Minibinder variants against octanoyltransferase

The target was octanoyltransferase from Sodalis glossinidius.

Target sequence: MSESLVIRQLGLQPYERVSFAMHRFTDARSTASADEIWLVQHPQVFTQGQAGKAEHLLQPGAIPVVQSDRGGQVTFHGPGQQVMYVLLDLRRRRLGVRSLVTLLEQTIVATLACFSISAHARTDAPGVYIGADKICSLGLRIRKGCSFHGLALNVAMDLSPFLRINPCGYAGLRMTQVSDLAPGTGIDDVAPVLLAECLRLMKASAGEIQGWDPAYYGT

Starting binder: MKQIIELYEGDKEKFDAQVEKFKSNPDFVVEEVSENPNENGAWHLVVTYDIEEDPDFDVYIGL

Here is the predicted structure of the unmutated complex.
Amino acid sequence: MSESLVIRQLGLQPYERVSFAMHRFTDARSTASADEIWLVQHPQVFTQGQAGKAEHLLQPGAIPVVQSDRGGQVTFHGPGQQVMYVLLDLRRRRLGVRSLVTLLEQTIVATLACFSISAHARTDAPGVYIGADKICSLGLRIRKGCSFHGLALNVAMDLSPFLRINPCGYAGLRMTQVSDLAPGTGIDDVAPVLLAECLRLMKASAGEIQGWDPAYYGT
Amino acid sequence: MKQIIELYEGDKEKFDAQVEKFKSNPDFVVEEVSENPNENGAWHLVVTYDIEEDPDFDVYIGL
Repeated sequence: MSESLVIRQLGLQPYERVSFAMHRFTDARSTASADEIWLVQHPQVFTQGQAGKAEHLLQPGAIPVVQSDRGGQVTFHGPGQQVMYVLLDLRRRRLGVRSLVTLLEQTIVATLACFSISAHARTDAPGVYIGADKICSLGLRIRKGCSFHGLALNVAMDLSPFLRINPCGYAGLRMTQVSDLAPGTGIDDVAPVLLAECLRLMKASAGEIQGWDPAYYGT
Repeated sequence: MKQIIELYEGDKEKFDAQVEKFKSNPDFVVEEVSENPNENGAWHLVVTYDIEEDPDFDVYIGL
């Protein structure tokens, strides 16, 4: 069985279109389907996870609010945030659920270390932090042994919409980003390092980077 | 071989329902159930299972 992954660079895509494609992929995949990693950015959007409560959506303004089936509370996506969706058959990869979360957190820690940023995961919640500030949000769903959704790493974005929500249900949680800690660093600098560290920690290889697959999301 | 699922849930009713779901299935062992939320307002559940039992589940990860 192939251990190689299909890597897709999707660019800037509407959240709902990519979410629909993830569901189609997950519903249609079989033991013969290759695992995939999708690198994507979204136009500004608030997403409510399965634990989401309206009280944490303080002042959304004109930014759309979309219900999502990922774990967690409300979060924000926008240009300059590197999202990585991980579409893995965990049984085939011999990964437990806890192991996947740890792998994603370690991927972010290792990626940030390449930019001289010292980060850590917390034992009481998924995500990656610099001191008390959150730099990467993590939300997954595991269905029939297959993962989808993933992580969102703040790189060079407008962080102000985070002030309009209580992310993770925690009032006063501050968000930070790579470019505030390593000025001049953007998505194009971070994305290849993020992918490389993820593949290294998974002990996986990948073929040529691809775009959309019309079978799952149309043309 | 023993596999571990760790869940964090900010909604007490959803948390209690997840606990009861795993307790009612003999393929799972509920190892930890937090009595109080953590500083982020989330309850914590630790569940294990034997990989050879290969049970199905649908879980949400994140806070």

All structures and outcomes here were computed, so they are plausible estimates rather than measurements.

1. With leucine in place of the binder's Val59, the first variant came out behind the starting design in the prediction. Val59, on strand 4, had rested against the target's Ile142 and shared a backbone hydrogen bond with it. The variant could not be placed reliably on the target. Leucine is larger and less suited to a strand than valine, so it may have disturbed that pairing.

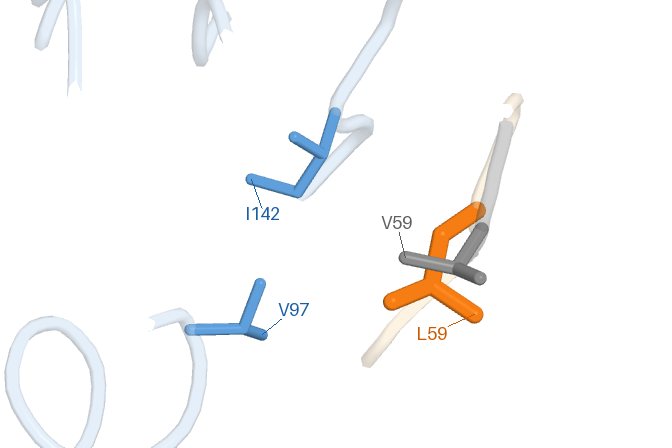
Leucine (orange) in place of the binder's Val59 (gray), with target residues Val97 and Ile142 in blue. These views use one predicted model apiece and draw its polar contacts as dashes; some don't hold up in repeat predictions, and the text doesn't count them.

2. Leucine in place of the binder's Asp58 was far inferior to the start by the score. This strand 4 aspartate had formed a salt bridge with the target's Arg141 and lain against Arg143. No dependable complex emerged with leucine, plausibly because it offered those arginines no opposite charge.

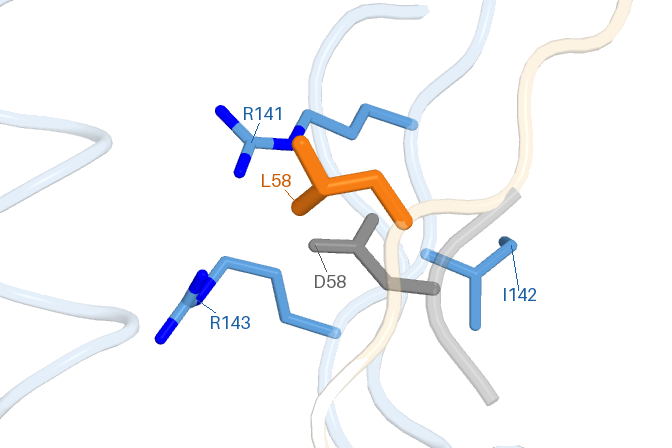
Leucine in place of Asp58, with the target's Arg141, Ile142 and Arg143.

3. Aspartate in place of Asn40, in a binder loop, fell far behind the start in the prediction. Asparagine had only grazed the target's Arg122, Asp124, Ala125, Cys168 and Tyr170, and the variant's position on the target was uncertain. Since the swap added charge with little change of shape, repulsion from Asp124 was a possible cause.

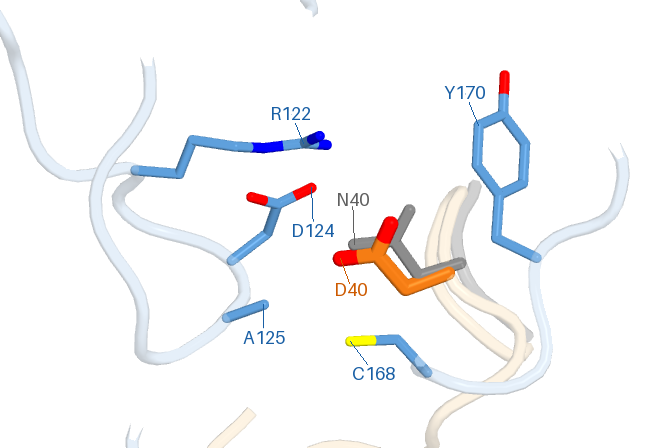
Aspartate in place of Asn40, overlaid on the earlier pose, with the target's Arg122, Asp124 and Tyr170.

4. The variant with lysine in place of Glu9, on binder strand 1, was far inferior to the start by the score. Glutamate had merely brushed the target's Ala51, yet reversing its charge left no trustworthy arrangement of the complex. So faint a contact did not explain the loss.

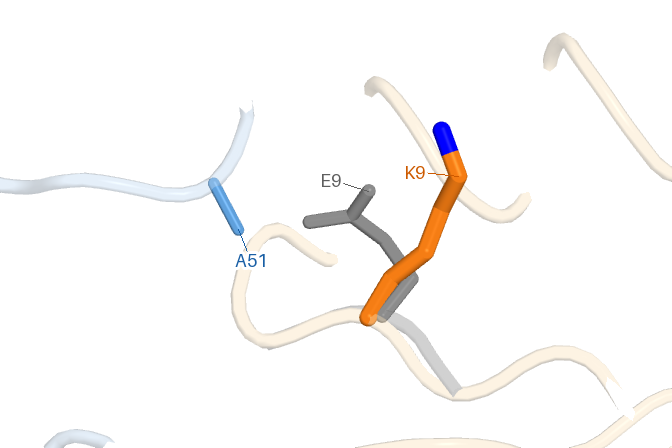
Lysine in place of Glu9, overlaid on the earlier pose, with the target's Ala51.

5. Phenylalanine in place of the binder's Asn40 came out ahead in the prediction, giving a new best design so far. Where asparagine had hardly made contact, the ring settled against the target's Arg122, Ala125 and Tyr170. Covering their nonpolar surfaces probably supplied the gain.

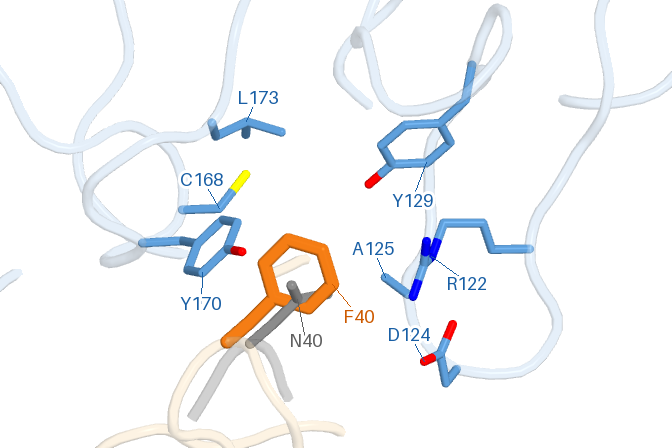
Phenylalanine in place of Asn40, with the target's Arg122, Ala125 and Tyr170.

6. With phenylalanine in place of Tyr8, on binder strand 1, the design was superior by the score, and the swap was kept. Removing the hydroxyl cost a hydrogen bond to the backbone of the target's Thr123, but the ring still lay on Asp124 and Pro126. Elsewhere, the binder's Phe40 reached target Asp124, and the binder's Asp56 gained packing and a hydrogen bond with target Lys144. The hydroxyl's bond perhaps did not repay the cost of taking it out of water.

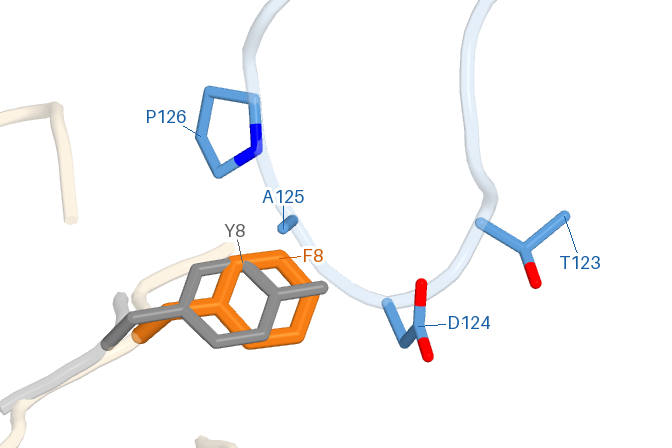
Phenylalanine in place of Tyr8, with the target's Thr123, Asp124 and Pro126.

7. Tyrosine in place of Glu6, on binder strand 1, came out behind the best design so far in the prediction. It still leaned on the target's Arg98 but lacked glutamate's salt bridge, suggesting that charge mattered here. The binder's Asp56 also lost its salt bridge to target Arg91 and its hydrogen bond to Lys144.

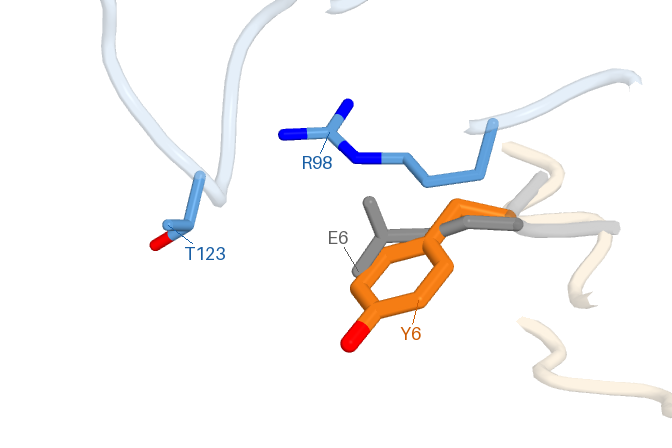
Tyrosine in place of Glu6, with the target's Arg98 and Thr123.

8. Valine in place of the binder's Phe40 was about level by the score, so phenylalanine stayed. The smaller side chain kept contact with the target's Tyr170 but gave up Arg122, Asp124 and Ala125, and the binder's Glu39 lost its salt bridge to Arg122. A modest hydrophobic contact was apparently enough.

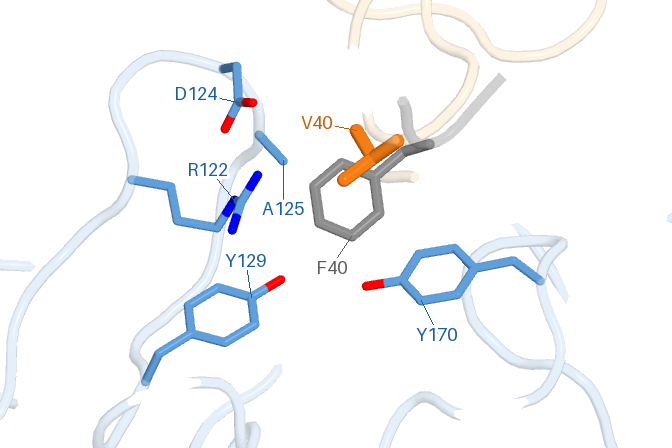
Valine in place of Phe40, with the target's Arg122, Ala125 and Tyr170.

9. Tryptophan in place of the binder's Phe40 left the prediction essentially unchanged and was not adopted. It retained phenylalanine's contacts, extended to the target's Tyr129 and Leu173, and hydrogen-bonded to Asp124. Once this position was hydrophobic, extra bulk seemed to add little.

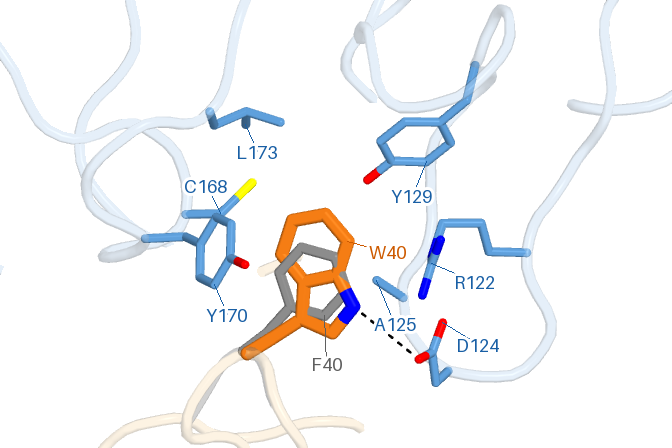
Tryptophan in place of Phe40, with the target's Asp124, Tyr129, Tyr170 and Leu173.

10. Tyrosine in place of Met1, at the binder's amino terminus, roughly tied with the best design so far and was set aside. Methionine had only skimmed the target's Arg94, and tyrosine found no lasting partner, consistent with a position on the fringe of the interface.

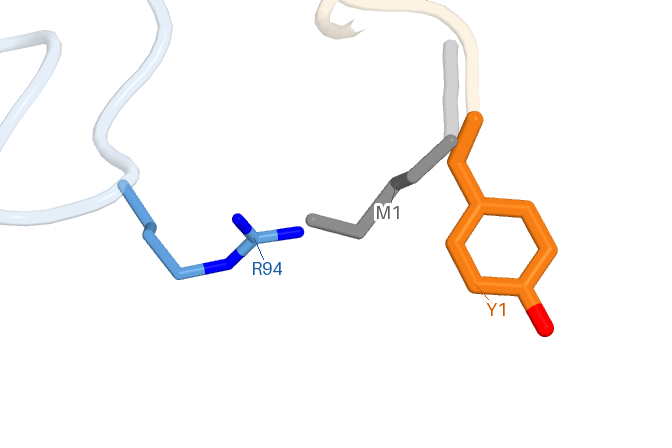
Tyrosine in place of Met1, with the target's Arg94.

11. With tryptophan in place of Ile51, in a binder loop, the score hardly moved, and isoleucine was retained. Isoleucine had touched the target's Arg94, while tryptophan also covered Arg91 and Leu95. Losses elsewhere may have offset this: the binder's Gln3 no longer packed against target Gly96, its Glu52 lost a salt bridge to Arg94, and its Asp56 lost the hydrogen bond to target Lys144.

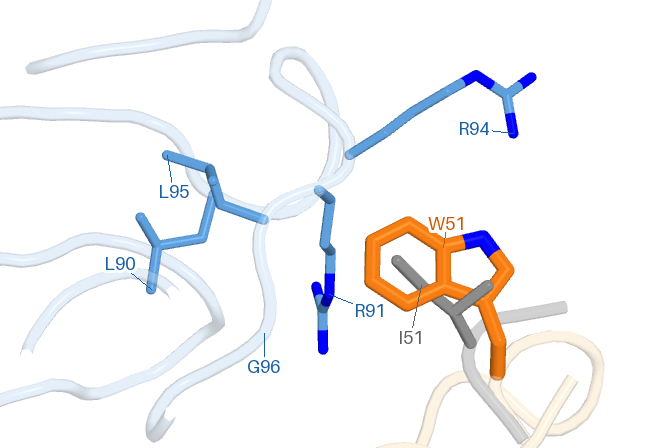
Tryptophan in place of Ile51, with the target's Arg91, Arg94 and Leu95.

12. Asparagine in place of Lys14, on binder helix 1, came out about even in the prediction and was not carried forward. Lysine had donated a hydrogen bond to the backbone of the target's Gln50, whereas asparagine made no persistent contact. That bond appeared dispensable.

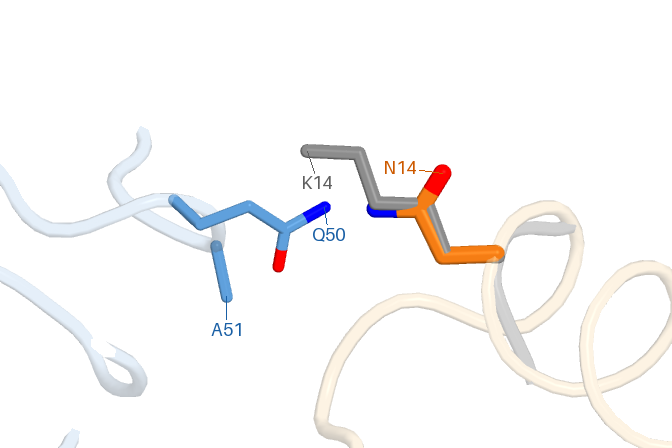
Asparagine in place of Lys14, with the target's Gln50 and Ala51.

13. Alanine in place of the binder's Val59 was far inferior by the score to the best design so far. Valine had paired with the target's Ile142, but alanine yielded no convincing placement. With both a larger and a smaller residue faring worse, valine's size and strand-favoring branched shape probably suited this spot.

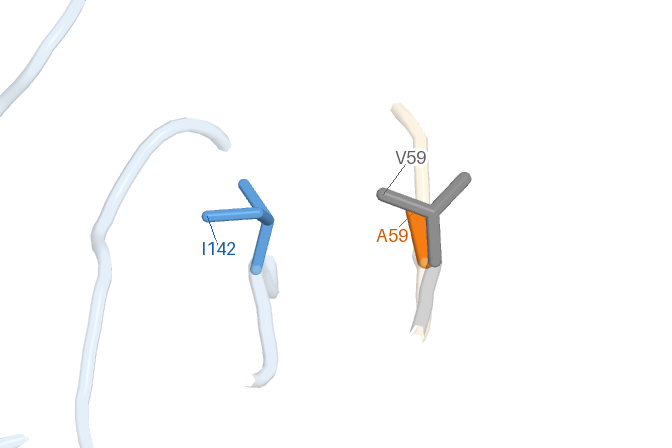
Alanine in place of Val59, with the target's Ile142.

14. Aspartate in place of the binder's Glu6 proved superior by the score, and this variant became the best design so far. The shorter acid kept the salt bridge with the target's Arg98 without lying along it. The binder's Leu63 gained contact with target Cys168, its Glu39 was no longer close to the like-charged target Asp124, and its Asp11 and Lys14 let go of target Lys53 and Gln50. A shorter bridge may have let the binder sit more comfortably.

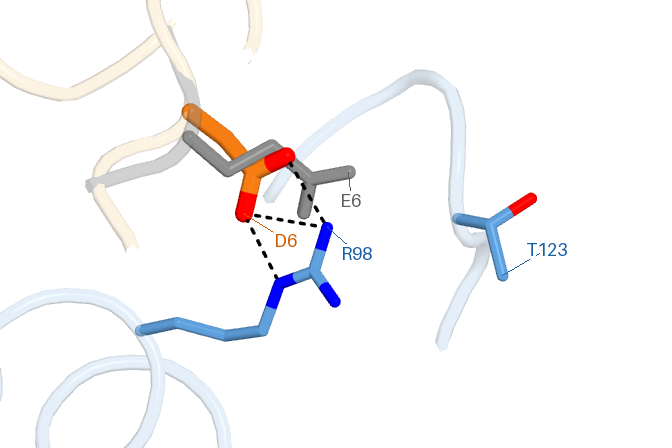
Aspartate in place of Glu6, with the target's Arg98 and Thr123.

15. Glutamate in place of the binder's Phe40 came out behind the best design so far in the prediction. It traded the ring's packing against the target's Arg122, Ala125, Tyr170 and Leu173 for a salt bridge with Arg122, while the binder's Glu39 lost its own bridge to that arginine. The new charge pair apparently could not replace the hydrophobic contact.

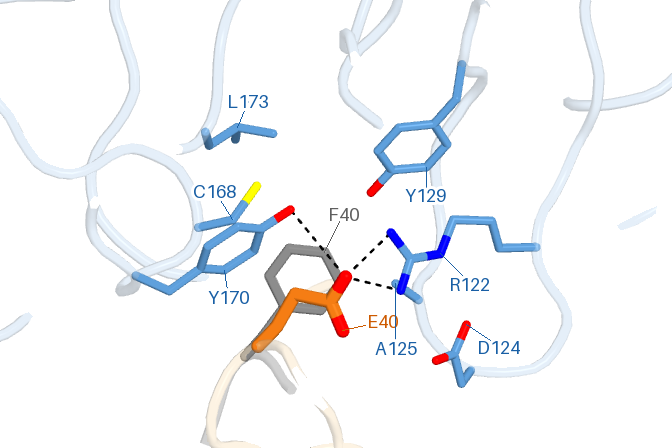
Glutamate in place of Phe40, with the target's Arg122, Asp124, Tyr170 and Leu173.

16. Lysine in place of Leu63, the binder's last residue, was inferior by the score and was dropped. Both residues made a backbone hydrogen bond with the target's Gln73 and touched Ala125 and Cys168, so these contacts did not explain the difference. Burying a charge may have been costly, and the binder's Tyr60 also lost contact with target Gly71.

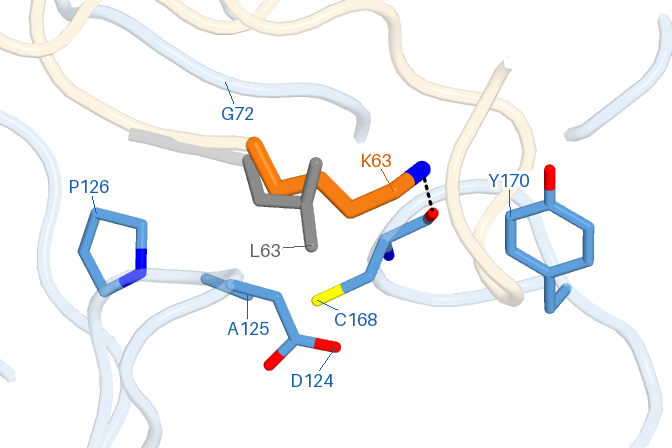
Lysine in place of Leu63, with the target's Ala125 and Cys168.

17. Aspartate in place of the binder's Phe40 landed far behind the best design so far in the prediction. Like glutamate, it bridged to the target's Arg122 while the ring's packing and the bridge from binder Glu39 disappeared. Aspartate had also done much worse than asparagine, so negative charge itself seemed unwelcome here.

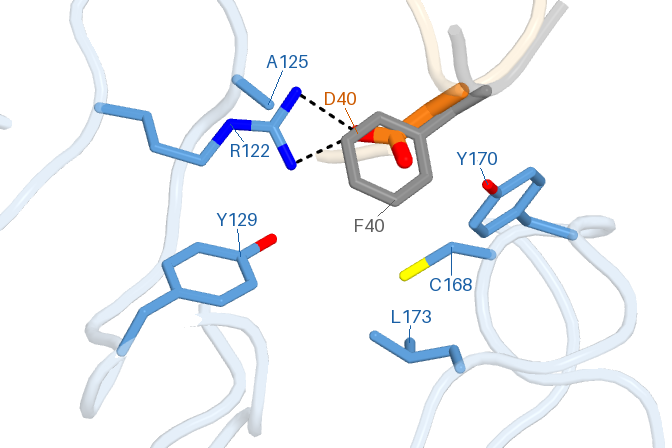
Aspartate in place of Phe40, with the target's Arg122, Ala125, Tyr170 and Leu173.

The best design overall was variant 14, which combined aspartate in place of Glu6, phenylalanine in place of Tyr8 and phenylalanine in place of Asn40. It came out far ahead of the start in the prediction, with a confidently modelled interface.

Final binder: MKQIIDLFEGDKEKFDAQVEKFKSNPDFVVEEVSENPNEFGAWHLVVTYDIEEDPDFDVYIGL

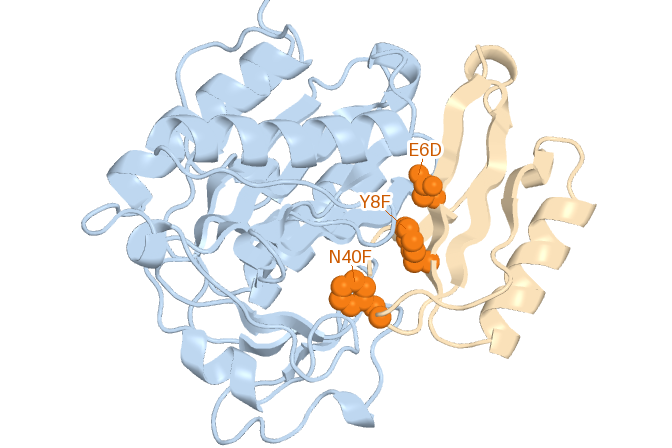
The final complex, with the target in pale blue, the binder in pale orange and side chains that differ from the start as orange spheres.

The predictions favored a binder whose residues 57 to 61 paired, backbone to backbone, with the target's Leu140, Ile142 and Lys144. In that stretch they preferred valine at 59 and an acid at 58, facing target Arg141. The binder's Phe57, Tyr60 and Ile61 added packing, although they were never varied.

Elsewhere on the binder, they favored a short acid at 6 for target Arg98, phenylalanine at 8 against target Asp124 and Pro126, and leucine over lysine at 63. Position 40 did best with a hydrophobic side chain against target Tyr170, with valine, phenylalanine and tryptophan about equal. The swaps at 1, 14 and 51 made little difference. The changes to avoid were an acid at 40, loss of the negative charge at 6 or 58, leucine or alanine at 59, and lysine at 9 or 63.